Minibinder design against an Oceanospirillales glutaredoxin

The binder covers a patch of Oceanospirillales glutaredoxin centred on a proline and a phenylalanine at the start of a helix. Around them lie loops with accessible backbone groups, along with methionine, arginine and glutamate side chains. The structures and binding effects described here may be plausible, but all are computed and none is measured.

Target sequence: MKEAVCKKPVMTTTNCPLPLITPKENDMKYSLYYHNMCPFCLRVLSALPSVKVNVEKRDVMRNPEFRQQQQKATGRTTVPCLLIENEAGKEEWMYESADIIRFLKGL

Starting binder, 73 residues: SDEEKIAIVEYAVKLIALSEDERITKRAFRILRELVRTGNKRVAETIYGYFPFAASSDPDFIELMREVREVLQ

Co-folded model of the target and the binder:
């Protein structure tokens, strides 16, 4: 009985060692929809080396699926656009290069 | 000449992409709009090529693209 009820997984601390450093706050995924000729996109790309999180780069001109994703999600296919996803799959779509840069640098 | 105007377009676009100073960016947009207002279709086509899917709430960009599209009609 005493080990049948473990609070995920809570048998005892030794039987159920959770990493105390669960990266819940840093489980966000960031994806930049961009076009390499666009100067507004270049502003965001130029800021990425100073940003502390990984940002996946999605070239909308090479991969039409990325523009389809924008259209389906927001009805808006303009660039630059930042997609922010949590681990539960909840999405936030952010436009405007200045807003994107401010957000990423504030992380 | 057209080549000189296009070189100025490329310079102004670089300023927009790379400058952190809003005053420089505003001046770059002003330069682009002055060039578009001459009615030169090569200039308008060149500017349009940098921005086919771009959007910005910057009023200078909005007006530039309105004028570019007007020349290209």
């Amino acid at each position: 009985m005493k080990e049948a009820v473990c609070k995920k997984p809570v048998m005892t601390t030794t039987n159920c060692p959770l990493p105390l450093i669960t990266p819940k706050e840093n489980d966000m995924k960031y994806s930049l929809y961009y076009h390499n000729m666009c100067p507004f996109c270049l502003r965001v790309l130029s800021a990425l080396p100073s940003v502390k999180v990984n940002v996946e780069k999605r070239d909308v001109m090479r991969n039409p699926e990325f523009r389809q994703q924008q259209q389906k999600a927001t009805g808006r296919t303009t660039v630059p656009c930042l997609l922010i996803e949590n681990e539960a799959g909840k999405e936030e779509w952010m436009y405007e290069s200045a807003d994107i840069i401010r957000f990423l640098k504030g992380l | 000449s057209d080549e000189e105007k296009i070189a100025i377009v490329e310079y102004a676009v670089k300023l927009i992409a790379l400058s952190e100073d809003e005053r420089i960016t505003k001046r770059a947009f002003r330069i682009l709009r002055e060039l578009v207002r001459t009615g030169n279709k090569r200039v308008a086509e060149t500017i349009y090529g940098y921005f086919p899917f771009a959007a910005s709430s910057d009023p200078d960009f909005i007006e530039l693209m309105r004028e570019v599209r007007e020349v290209l009609q």

At the start, the binder's V13, I16 and A17 in helix 1 and F51 in helix 3 surround target P39. Target F40 meets the binder's F29 in helix 2, F51, loop residues A54 and S56, and F61 in helix 4. The same loop pairs its backbone with target V79. Each variant edits the binder and is compared with the incumbent, the best design so far. Residues belong to the binder unless marked as the target's.

L18->S/F29->Y/F51->Y/F53->E is predicted to weaken binding. The variant has no reliable pose, so only the old contacts offer clues. The edits add hydroxyls beside target F40 and replace a ring lying against target M61 and R67 with a carboxylate, perhaps too much polarity for these sites.

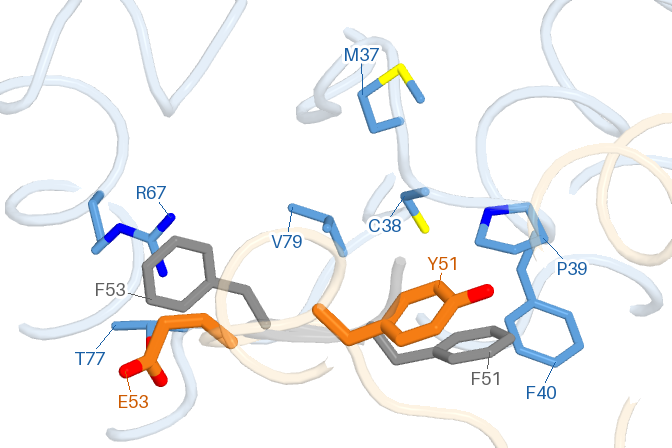
F53->E and F51->Y near target P39, F40 and R67, with old side chains gray, new ones orange and target residues blue. Here and below, any dashes link polar atoms that lie close in one sampled model; the description keeps to bonds found in a majority of the models.

V13->I/A55->L is also expected to weaken binding. In the incumbent, V13 touches target P39, while A55 rests on target T78 and shares a backbone hydrogen bond with target V79. Leucine might crowd that pairing, though the new placement is uncertain.

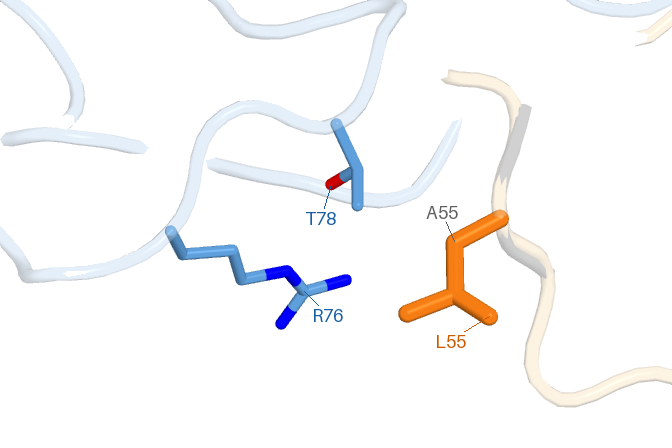
A55->L beside target R76 and T78.

With L18->H/A54->N, predicted binding weakens. L18 has no stable target contact to lose, but A54 sits against target F40, where a larger, polar amide may fit poorly. No dependable pose confirms this.

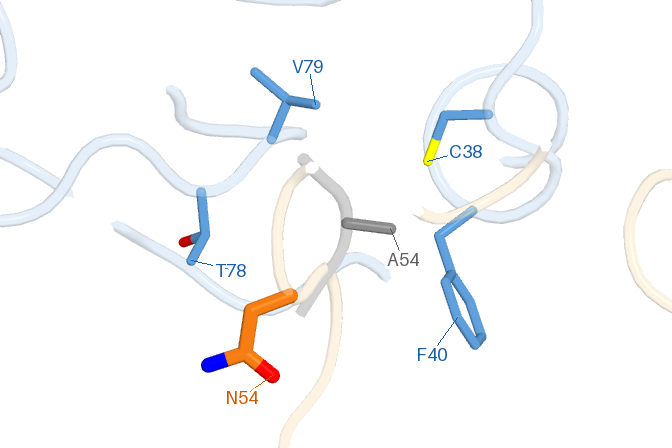
A54->N among target C38, F40, T78 and V79.

V13->I/S56->H is predicted to strengthen binding greatly, and becomes the incumbent. Both positions keep their partners, I13 on target P39 and H56 on target F40, and the larger side chains may cover those rings more fully. Elsewhere, I16 now reaches target F40, while T25 and the backbone of S19 form hydrogen bonds to target R43. Neither edit can be credited alone.

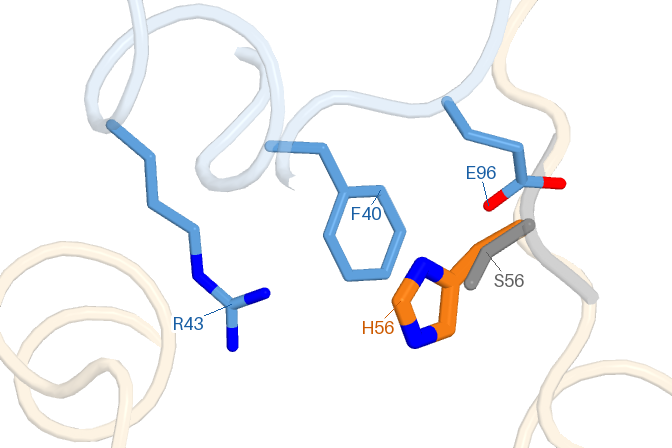
S56->H with target F40, R43 and E96.

A17->V/F53->Y sharply weakens modelled binding. A17 had nestled against target P39 and L42, and F53 against target M61 and R67. Either a branched side chain or an added hydroxyl could lack room, but the variant cannot be placed well enough to tell.

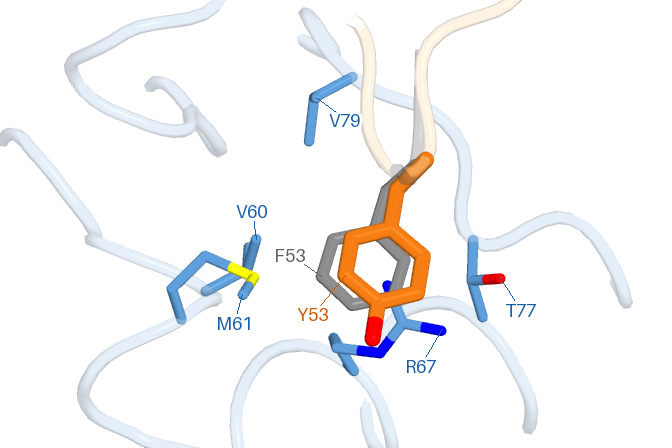
F53->Y near target M61, R67 and V79.

For I13->M/F61->M, the prediction is much weaker binding, with no settled pose. The old side chains contact target P39 and F40 respectively. Methionine is hydrophobic too, so side-chain shape or rigidity may matter at one or both sites.

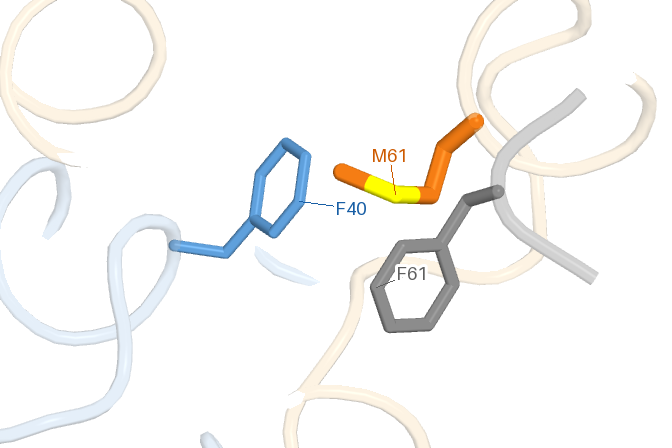
Binder edit F61->M beside target F40.

I16->F/F29->Y/Y50->F/A54->P is predicted to weaken binding severely. The edits disturb much of the pocket around target P39 and F40, and alter the helix 3 ring lying on target M37. Proline also constrains the loop backbone. With the bound geometry unresolved, the cause stays open.

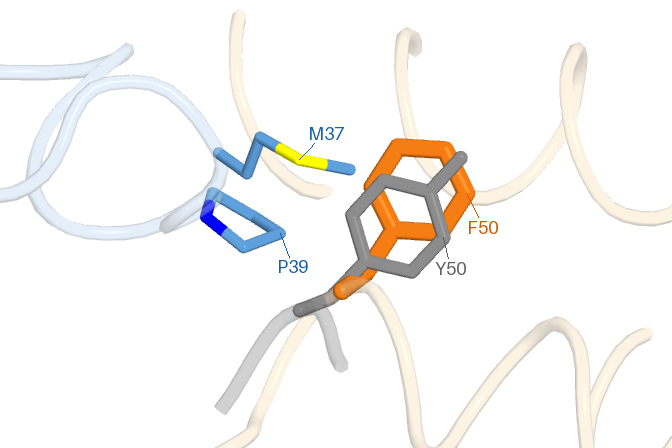
Y50->F next to target M37 and P39.

I16->W/A54->I brings a large drop in computed binding and leaves the pose in doubt. Both original residues touch target F40, and I16 also touches target P39. Enlarging them together plausibly overfills the space those rings occupy.

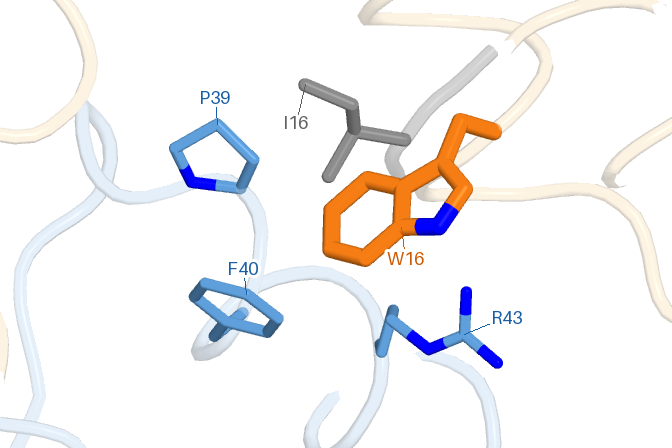
I16->W with target P39, F40 and R43.

I16->Q/A55->W is expected to weaken binding substantially. Glutamine brings an amide to a nonpolar contact, and tryptophan adds bulk where the loop approaches target T78 and V79. Either could be responsible, and no trustworthy complex emerges to separate them.

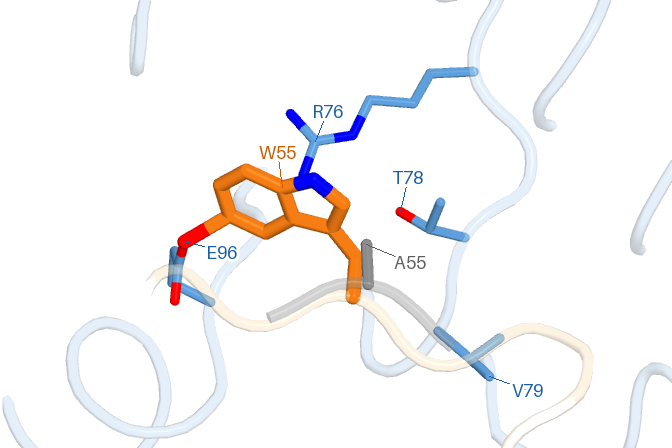
A55->W near target R76, T78, V79 and E96.

Under A54->P/A55->I, modelled binding weakens greatly, again without a clear placement. The alanines had rested on target F40 and T78. Proline removes a backbone NH and isoleucine branches close to the backbone, so the loop may struggle to pair with target V79.

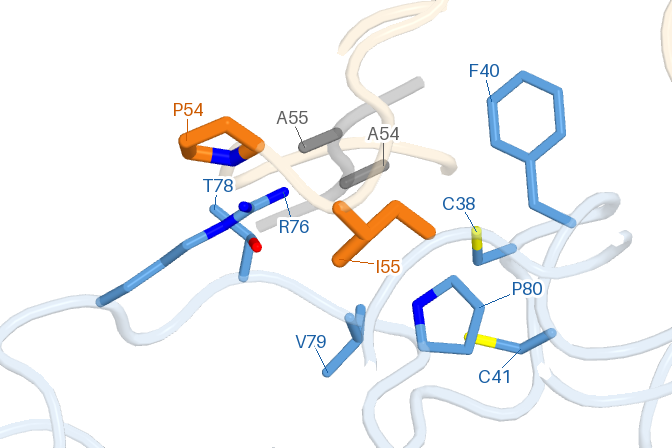
A54->P/A55->I laid onto the incumbent's pose, with target F40, T78 and V79.

K5->M/L18->Y/Y50->H/H56->E is predicted to strengthen binding, and all four edits carry forward. Y18 gives helix 1 a new contact with target L42. H50 still lies on target M37, but adds a hydrogen bond to that residue's backbone and pairs its own backbone with target C38. E56 keeps the contact with target F40, extends to target E96 and S97, and hydrogen-bonds to the latter's side chain and backbone.

These bonds may outweigh the repulsion expected between E56 and target E96. P52 also gains a backbone hydrogen bond to target H35, while the contact of I16 with target F40 and the bonds from S19 and T25 to target R43 disappear. Position 5 makes no lasting contact before or after.

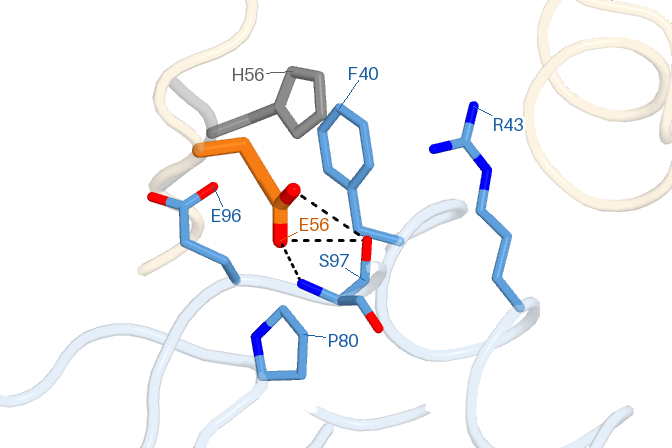
H56->E among target F40, P80, E96 and S97.

Y18->L/H50->Y/E56->G/P59->K weakens predicted binding by a wide margin and yields no credible pose. It reverses two of the edits just adopted and removes the side chain that bonds to target S97, which may explain the loss. P59, in helix 4, had no regular target partner.

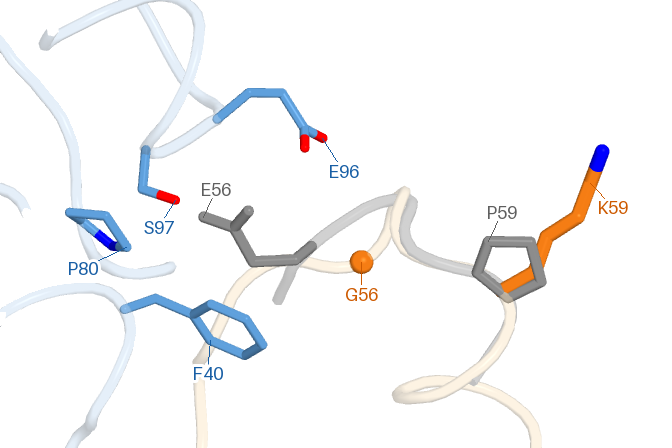
E56->G and P59->K superimposed on the incumbent's pose, with target F40, E96 and S97.

A17->G/H50->F/P52->E/E56->V is likewise computed to weaken binding greatly. Its new contacts are uncertain, but phenylalanine and valine cannot make the side-chain hydrogen bonds to target M37 and S97. Glycine also removes the methyl facing target P39 and L42, and glutamate replaces a rigid proline beside target H35 and M61.

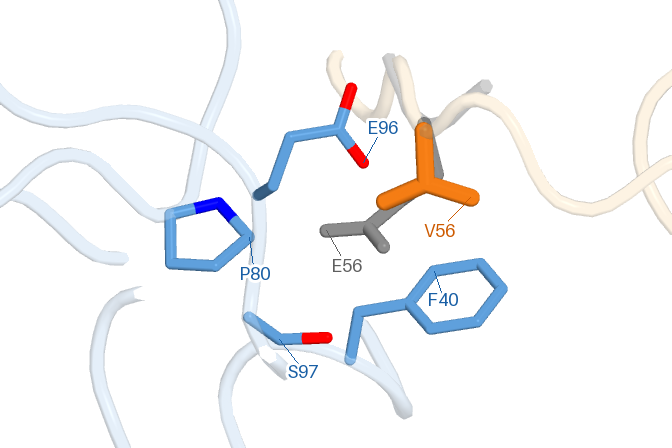
E56->V near target F40, E96 and S97.

Far weaker binding is predicted for T25->N/F51->L/P52->K/E56->L, whose position on the target is unclear. T25 only grazes target R43, so the likelier costs lie elsewhere: losing the ring against target P39 and F40, the proline beside target H35, or the carboxylate that engages target S97.

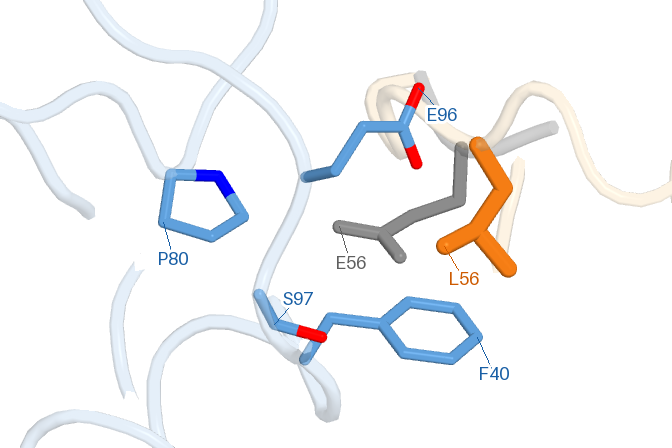
E56->L beside target F40, E96 and S97.

Y18->F/F51->L is predicted to weaken binding sharply. Here the new contacts can be read: F18 stays on target L42, and L51 keeps target P39 but loses target F40. This suggests that ring-to-ring packing at position 51 matters, although the missing Y18 hydroxyl may contribute.

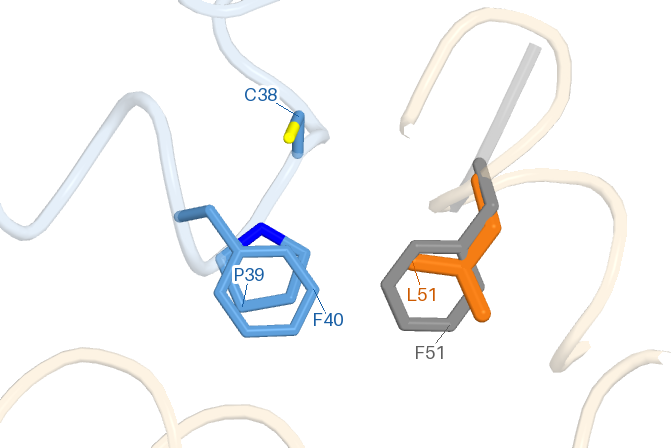
F51->L with target C38, P39 and F40.

F53->K/E56->H produces a steep fall in modelled binding. K53 preserves the backbone pairing with target V79, but leaves target M61 and puts a positive charge near target R67. H56 touches only target F40, giving up the bonds to target S97, and P52 loses hold of target H35. Repulsion and lost hydrogen bonds may both count.

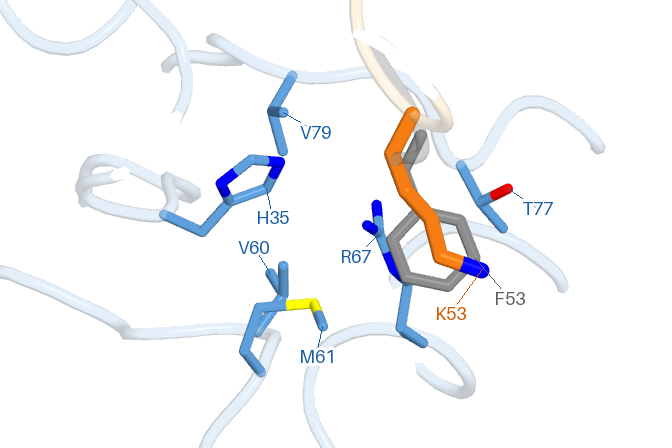
F53->K near target H35, M61, R67 and V79.

P52->F/F53->G is predicted to strengthen binding and gives the new incumbent. In effect, the ring moves one place along the loop. F52 takes over the packing against target M61 and R67 and retains the backbone hydrogen bond to target H35, while G53 still pairs with target V79. Glycine's flexibility may let the loop satisfy both packing and pairing more easily.

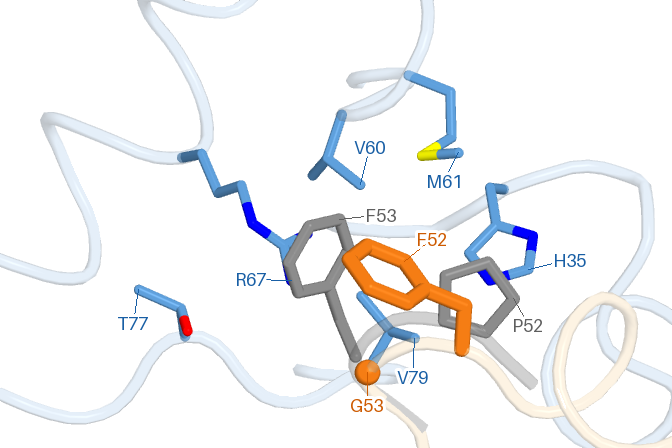
P52->F/F53->G with target H35, M61, R67 and V79.

With I16->T/Y18->F/F29->M/F51->L, binding is expected to weaken greatly. T16 and M29 keep their predecessors' contacts, T16 adds target F40, and S19 regains its bond to target R43. However, L51 again misses target F40, and F18 loses the contact that Y18 now makes with target S46. H50 also stops pairing with target C38, and E56 no longer packs against target S97, suggesting a shift beyond the edited sites.

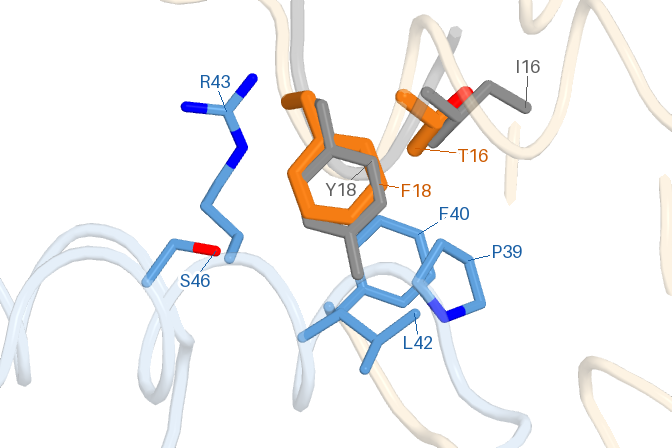
I16->T and Y18->F near target P39, L42, R43 and S46.

Y18->R/F51->L/A55->R/E56->D heavily weakens computed binding. R18 has no consistent partner, and L51 loses target F40. R55 approaches the like-charged target R76 and gives up the backbone bond with target V79, while D56 seems too short to reach target S97 yet stays near the charge of target E96. Hydrogen bonds from H50 to target C38 and from S57 to target E96 are also lost, and new contacts at I16, S19 and F52 evidently do not compensate.

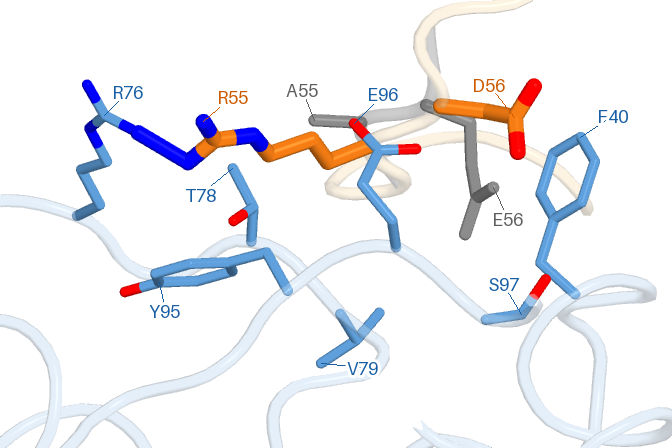
E56->D and A55->R among target R76, T78, E96 and S97.

The best design overall is K5->M/V13->I/L18->Y/Y50->H/P52->F/F53->G/S56->E. It is predicted to bind much more strongly than the start, and its interface is modelled with confidence.

Final binder: SDEEMIAIVEYAIKLIAYSEDERITKRAFRILRELVRTGNKRVAETIYGHFFGAAESDPDFIELMREVREVLQ

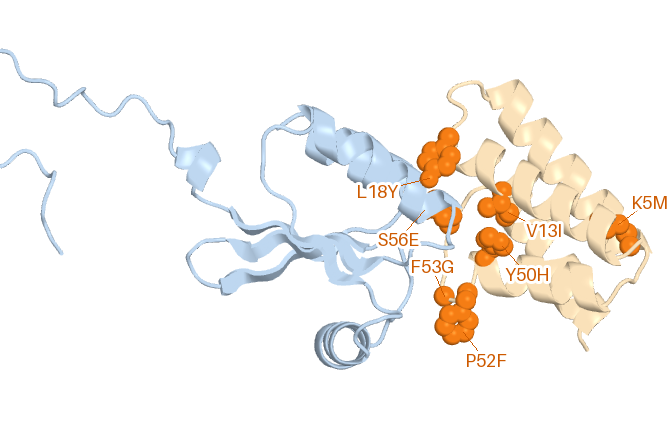
The final complex, with the target pale blue, the binder pale orange and side chains that differ from the start as orange spheres.

The predictions favor a close-fitting hydrophobic pocket around target P39 and F40: aliphatic I13 and I16, a small A17, and phenylalanines at 29, 51 and 61, with Y18 extending the cover to target L42 and S46. Around that pocket they favor H50 for hydrogen bonds to the backbone of target M37 and C38, a ring at 52 against target M61 and R67, and a glutamate at 56 long enough to reach target S97, with S57 bonding to target E96. Small residues at 53 to 55 appear to keep the loop paired with target V79.

The same predictions argue against leucine at 51, added bulk at 54 or 55, nonpolar replacements for E56, and positive charges facing target R67 or R76. Every variant combines edits, so these preferences are inferences from combinations rather than effects established for single residues.